Side-chain swaps in a minibinder against an ArsR family regulator

Target, a DNA-binding transcriptional regulator of the ArsR family from Pseudonocardiaceae: MNRPRIVRNLGDLDVVFGALAHPTRREIVLVLHDRGGEVTAGDLAARFEQSWPTTTRHLTVLVDSGLVTVRKSGRERLYRLDRDKLVGGLGLWLHKVEIGVVDHRRRESGQ

Starting binder, 65 residues: SMRETFKELLKLIYDLFENGIGDPSEIFRLLIAIYRIAKAINDPELIEAAEDYIKEFEEEVKKRQ

The two are predicted to dock like this:
């Protein structure tokens, strides 16, 4: 087991949390789920009545986090939600936060 | 703020559940994790928010039976 790489992978999951901190990005995730499959940035922008530059910035953050994948098809970029990464990343991150908080509280309370 | 971030996460997790992402046991564990964090940091507003989402989750699961 390569412990430094595993620690880095858990740290990379903290990036998932940051990506979902913005309400628009959360809405994009839900639209991608609802549509299923692949969606263009134009279709997303139209659904949110947001500008192309704003939508593209949010999609870039989501892609960089690994929550969304992108591929080119002709002139279009197609975006897809990685459902397992979303649920798994939140679960691992929240578990780690819970352990840290509980451990701190035990020392504080003398337990 | 940490409280507002976790409150937004509660909303997201429940929205994912309503849209069929994650099975009910996975969703429940996520909600419980935030509840336990809220209790551990002794944040009454976050505790109440987590309790409200857990109650709604449990009611929705019962309706699906």
């Amino acid at each position: 087991m390569n412990r430094p790489r595993i620690v880095r992978n858990l740290g990379d999951l903290d990036v998932v949390f940051g990506a979902l901190a913005h309400p628009t990005r959360r809405e994009i995730v839900l639209v991608l789920h609802d549509r299923g499959g692949e969606v263009t940035a134009g279709d997303l922008a139209a659904r949110f009545e947001q500008s192309w530059p704003t939508t593209t910035r949010h999609l870039t953050v989501l892609v960089d986090s690994g929550l969304v994948t992108v591929r080119k098809s002709g002139r279009e970029r197609l975006y897809r939600l990685d459902r397992d990464k979303l649920v798994g990343g939140l679960g691992l991150w929240l578990h780690k936060v819970e352990i840290g908080v509980v451990d701190h509280r035990r020392r504080e309370s003398g337990q | 703020s940490m409280r507002e971030t976790f409150k937004e996460l509660l909303k997201l997790i429940y929205d994912l559940f309503e849209n069929g992402i994650g099975d009910p046991s996975e969703i429940f564990r996520l909600l419980i994790a935030i509840y336990r964090i809220a209790k551990a940091i002794n944040d009454p507003e976050l505790i109440e928010a987590a309790e409200d989402y857990i109650k709604e989750f449990e009611e929705e699961v019962k309706k699906r039976q």

The site was a largely helical surface on the target, where hydrophobic residues such as F17, L20, L86, L90, W93 and L94 lay alongside the polar R26, H33, D34 and E98. The binder met it with its first two helices and the loop between them. All structures and outcomes described here were computed, and none was tested experimentally. Each variant was made from and compared with the reference, the best design up to that point, which was initially the starting binder.

Swapping I to F at position 21, in the binder's loop, was predicted to be neutral, and the reference was retained. I21 had rested against target H33, whereas the phenyl ring lay against target R83. The binder's first helix gained contacts with target L30, H33 and L86 but lost others with F17 and L20, changes that may have offset each other.

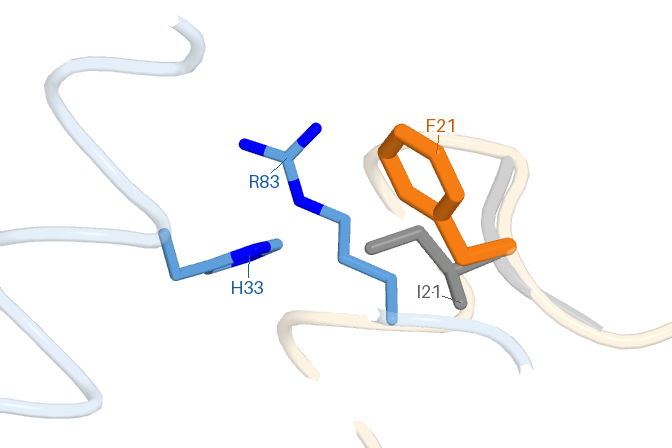
I to F at binder position 21 near target H33 and R83, with the old binder laid onto the new pose (old side chain gray, new one orange, target residues blue). Each close-up shows one of several predicted models, with close polar atoms joined by dashes; the description keeps to bonds found in a majority of the models.

R to I at position 36, in the second helix, came out far behind in the prediction. The arginine had lain against target E98 and formed a salt bridge with it, which a short, branched hydrocarbon cannot do. The variant could not be placed reliably on the target, so this explanation rested on the old contacts alone.

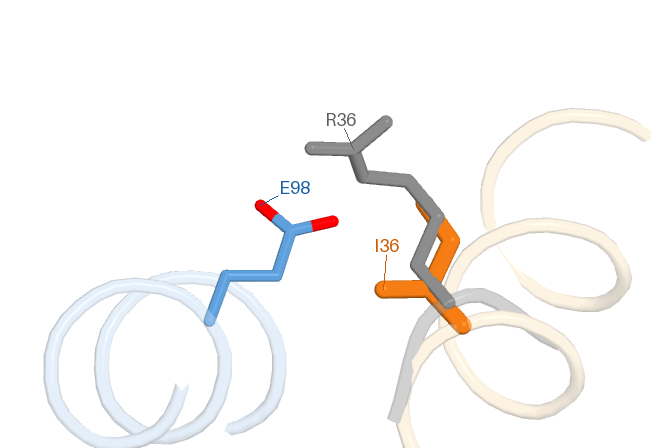
R to I at binder position 36, with target E98.

With R to Q at position 36, predicted affinity was lower. No dependable binding arrangement emerged. Glutamine can donate hydrogen bonds, but it lacks the positive charge and some of the reach that probably suited arginine to target E98.

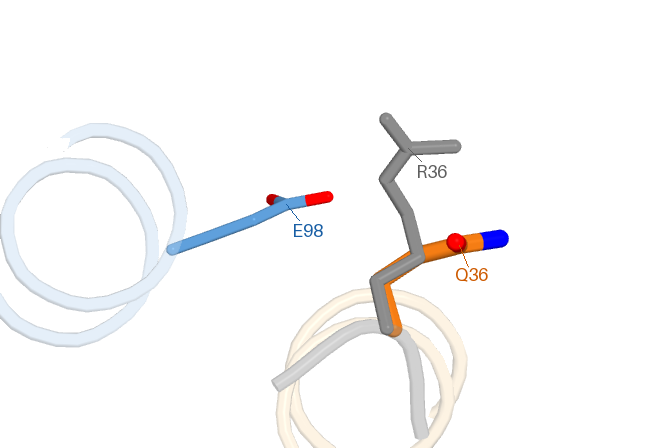
R to Q at binder position 36, with target E98.

R to M at position 36 scored far below the reference, and its placement was uncertain. Methionine is long and flexible but uncharged, suggesting that a chain able to lie alongside target E98 was not sufficient.

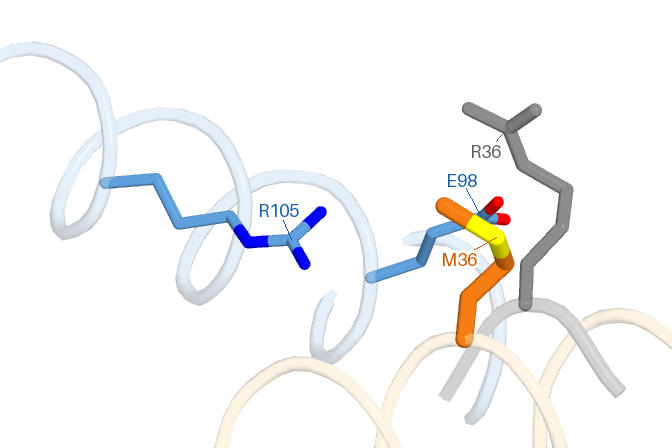
R to M at binder position 36, with target E98 and R105.

The swap of E to F at position 26, in the second helix, was predicted to diminish binding. The glutamate had touched target V87, and the ring's contacts could not be established. Although valine is a hydrophobic partner, a bulky ring may have fitted poorly here, or an acid may have been preferable near target R83.

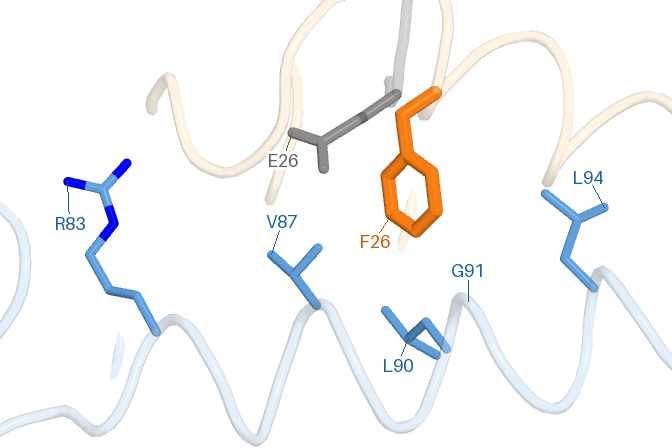
E to F at binder position 26, with target R83, V87, L90, G91 and L94.

A variant combining L to H at position 16 with N to E at position 19 was predicted to be strongly deleterious. In the binder's first helix, L16 had packed against target L86, and N19 had made a backbone hydrogen bond with target H33. A polar ring on a hydrophobic patch or an acid near target D34 could each have been costly, but the modelled complex was unreliable and the two effects could not be separated.

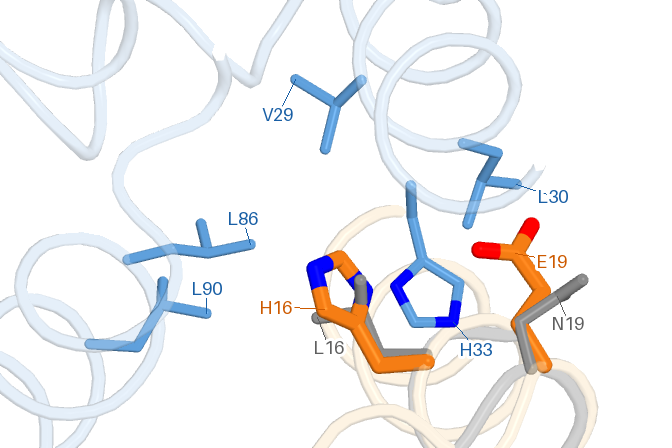
L to H at binder position 16 and N to E at 19, laid onto the earlier design's pose, with target V29, L30, H33, L86 and L90.

I to T at position 13, in the first helix, scored below the reference. The isoleucine had only grazed target L94 and the variant had no well-defined placement, so the contacts did not explain the loss. A smaller, more polar residue may have loosened the binder's own packing.

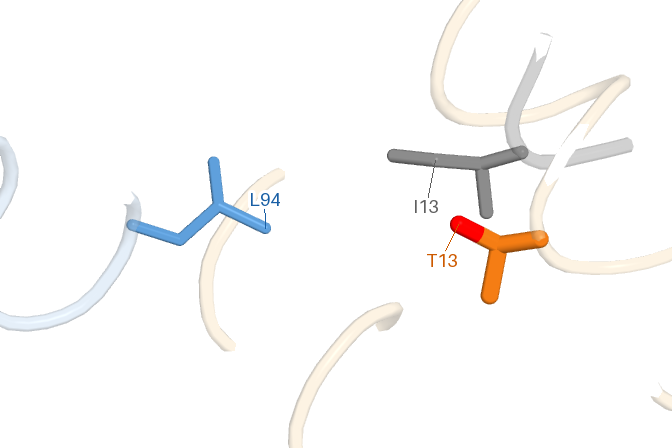
I to T at binder position 13, with target L94.

R to E at position 36 was predicted to be deleterious. It replaced the partner of target E98 with a like charge and left the binding geometry unresolved. The penalty was nevertheless smaller than with isoleucine or methionine, so this position may have tolerated polar replacements better than hydrophobic ones.

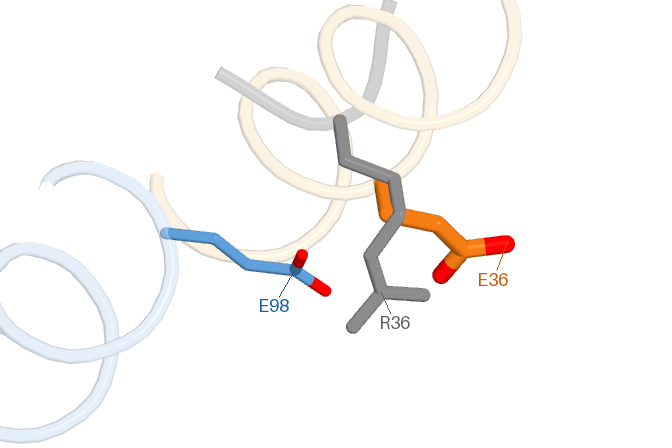
R to E at binder position 36, with target E98.

Together, L to M at position 16 and A to L at position 33 came out ahead in the prediction, and this variant became the reference. Binder M16 kept the contact with target L86 and extended to V87 and L90. On the binder's second helix, L33 touched target G91 as well as L94, which alanine had already reached. Fuller coverage of this nonpolar surface plausibly outweighed contacts lost between binder T5 and target F17 and between binder L12 and target L20, although this comparison could not credit either swap alone.

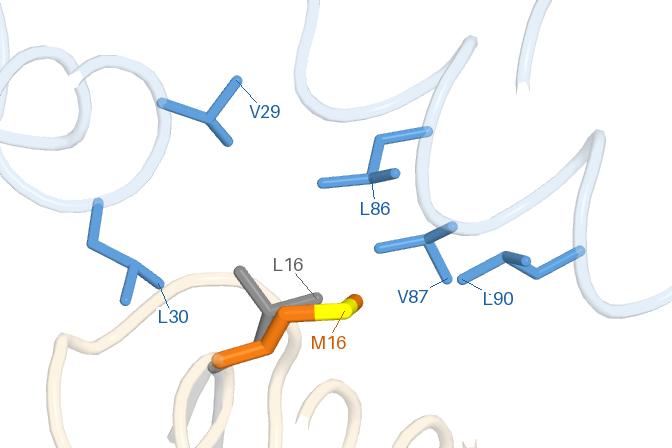
L to M at binder position 16, with target V29, L30, L86, V87 and L90.

Predicted affinity was much lower after a swap of M to A at position 16. No trustworthy complex was obtained, but a methyl group could hardly have spanned target L86, V87 and L90 as methionine had, and probably left that patch uncovered.

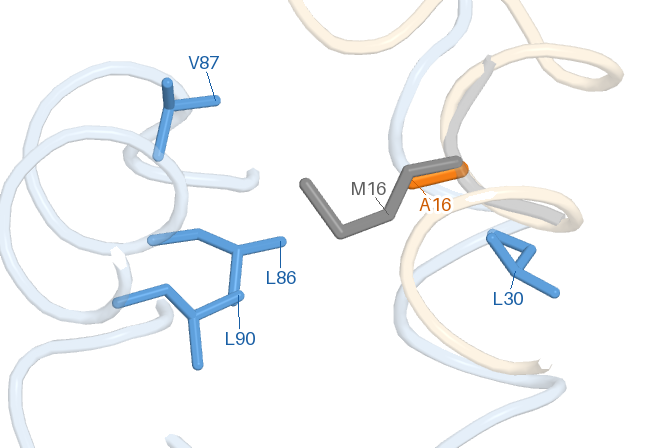
M to A at binder position 16, laid onto the earlier design's pose, with target L30, L86, V87 and L90.

Pairing L to S at position 12 with M to F at position 16 was predicted to diminish binding sharply. Binder L12 had only brushed target L20 and R26, and the serine formed a hydrogen bond with R26. Binder F16 kept target L86 but lay against V29 and L30 instead of V87 and L90, while binder D15 and N19 lost their packing against target L30 and H33, respectively. The new hydrogen bond evidently did not compensate, and either swap could have been responsible.

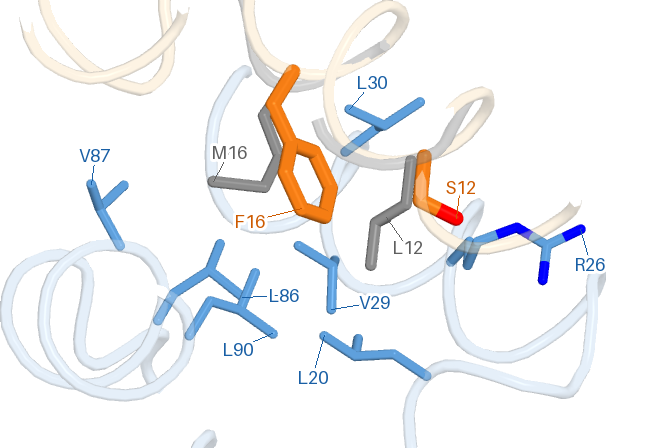
L to S at binder position 12 and M to F at 16, with target L20, R26, V29, L30, L86, V87 and L90.

R to Y at position 36 fell far behind in the prediction, with no clear placement on the target. In this reference the arginine lay against target E98 without a modelled salt bridge. Its value may therefore have come from length, polarity and charge together, beyond any single bond.

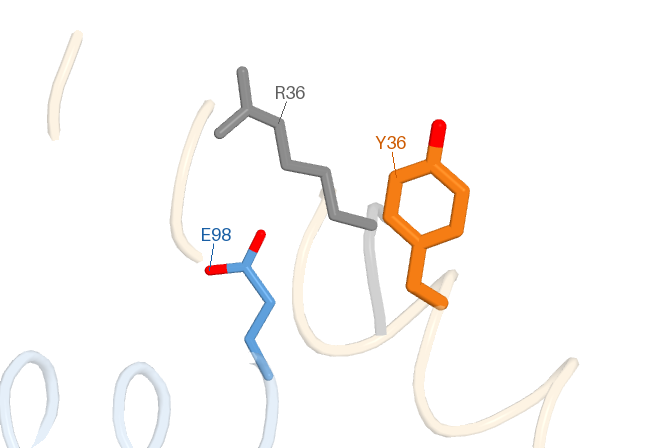
R to Y at binder position 36, with target E98.

N to H at position 19 was predicted to boost binding and was carried into the reference. Like asparagine, histidine made a backbone hydrogen bond with target H33, but it also packed against target L30 and D34 and hydrogen-bonded to D34. Binder T5 regained its contact with target F17. A ring offering both a flat face and polar nitrogens appeared to suit this boundary between nonpolar and acidic surface.

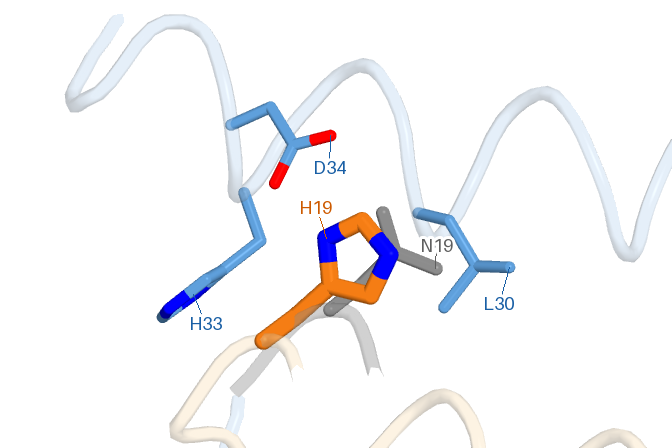
N to H at binder position 19, with target L30, H33 and D34.

M to L at position 16, which restored the starting residue, scored far below the reference. Leucine touched target L86 but not V87 or L90. Binder D15 also lost target L30, and binder H19 lost its packing and hydrogen bond with target D34. This single swap showed that methionine mattered in this background, perhaps because its unbranched chain let neighbouring residues settle against the target.

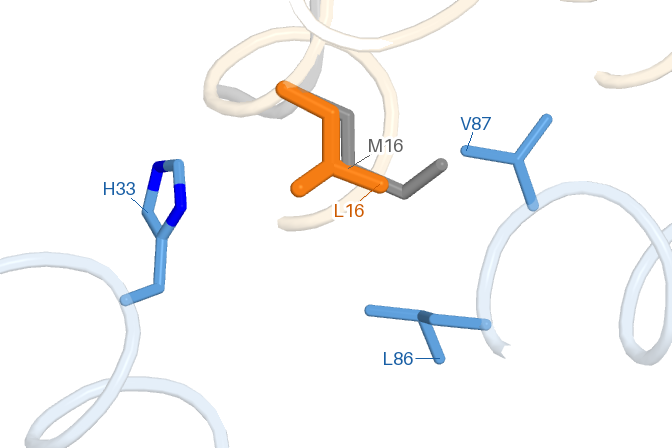
M to L at binder position 16, with the old binder laid onto the new pose beside target H33, L86 and V87.

L to K at position 33 left predicted affinity about the same, so leucine was kept. Lysine preserved the contact with target L94, packed against and hydrogen-bonded to target H95, and formed a salt bridge with target E98. Binder I37, however, lost its contact with target L94. That loss, or the cost of stripping water from a charged group, may have cancelled the polar gains.

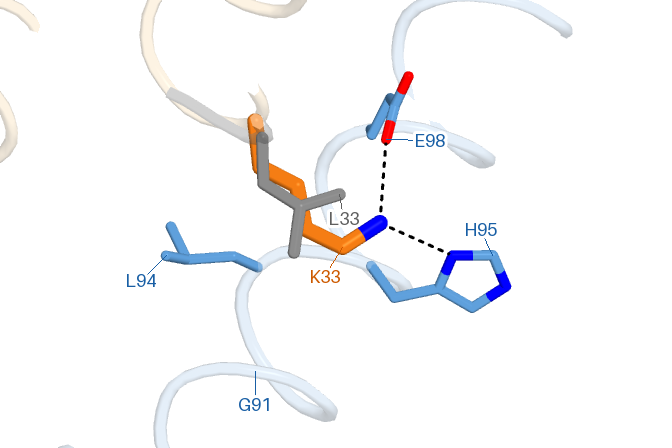
L to K at binder position 33, with target G91, L94, H95 and E98.

F to E at position 6, in the first helix, came out behind in the prediction. The ring had nestled against target W93, L94 and V97, whereas glutamate scarcely reached V97, and binder M16 lost target V87. A carboxylate was probably a poor match for this hydrophobic patch.

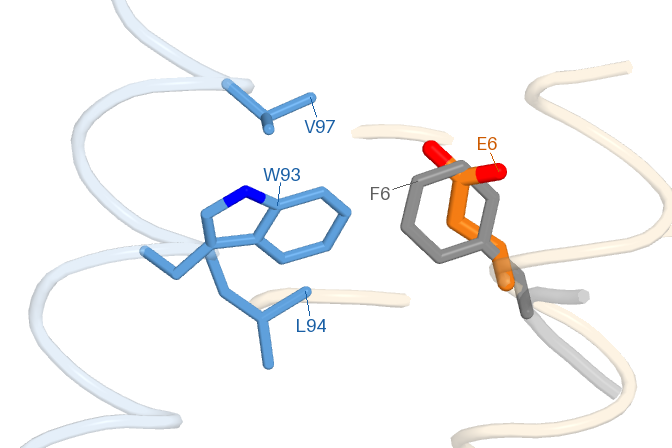
F to E at binder position 6, with target W93, L94 and V97.

For L to F at position 12, predicted affinity was higher, and the variant became the reference. Leucine had packed only against target R26, while phenylalanine also reached L20, V29, L30 and L86. Binder I13 gained target L90 as binder M16 gave up V87 and L90. The larger ring seemed to fill a mostly hydrophobic recess between target helices, redistributing the packing nearby.

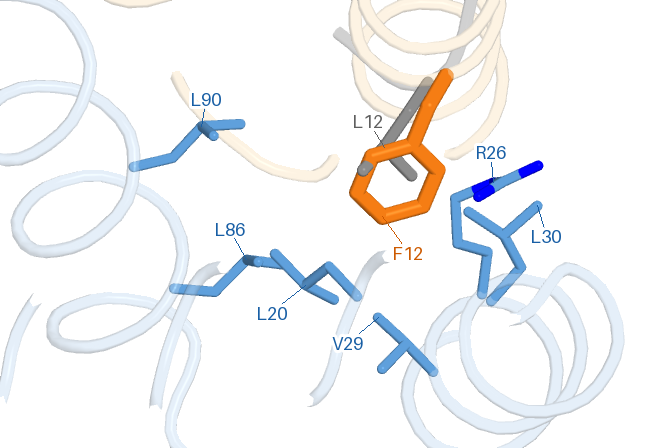
L to F at binder position 12, with target L20, R26, V29, L30, L86 and L90.

This last reference was the best design overall and scored far above the starting binder, with a confidently predicted interface. It carried L to F at position 12, L to M at position 16, N to H at position 19 and A to L at position 33.

Final binder: SMRETFKELLKFIYDMFEHGIGDPSEIFRLLILIYRIAKAINDPELIEAAEDYIKEFEEEVKKRQ

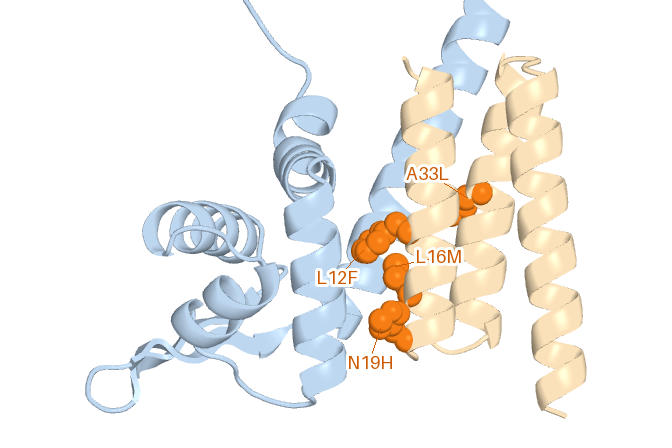
The final complex, with the target pale blue, the binder pale orange and the side chains that differ from the start as orange spheres.

Overall, the predictions favored large hydrophobic side chains along the binder's first helix: F6 against target W93 and L94, F12 among target L20, R26, V29, L30 and L86, and a flexible M16 against target L86. Beside these, they preferred a polar ring, H19, at target H33 and D34. On the binder's second helix they favored an acidic E26, which in the final design formed a salt bridge with target R83, and a long, basic R36 opposite target E98. Binder position 33 accepted leucine or lysine, and position 21 isoleucine or phenylalanine. The predictions argued against replacing binder R36, especially with a hydrophobic residue, and against alanine or leucine at position 16, glutamate at 6, threonine at 13 and phenylalanine at 26. An added hydrogen bond or salt bridge did not by itself ensure higher predicted affinity.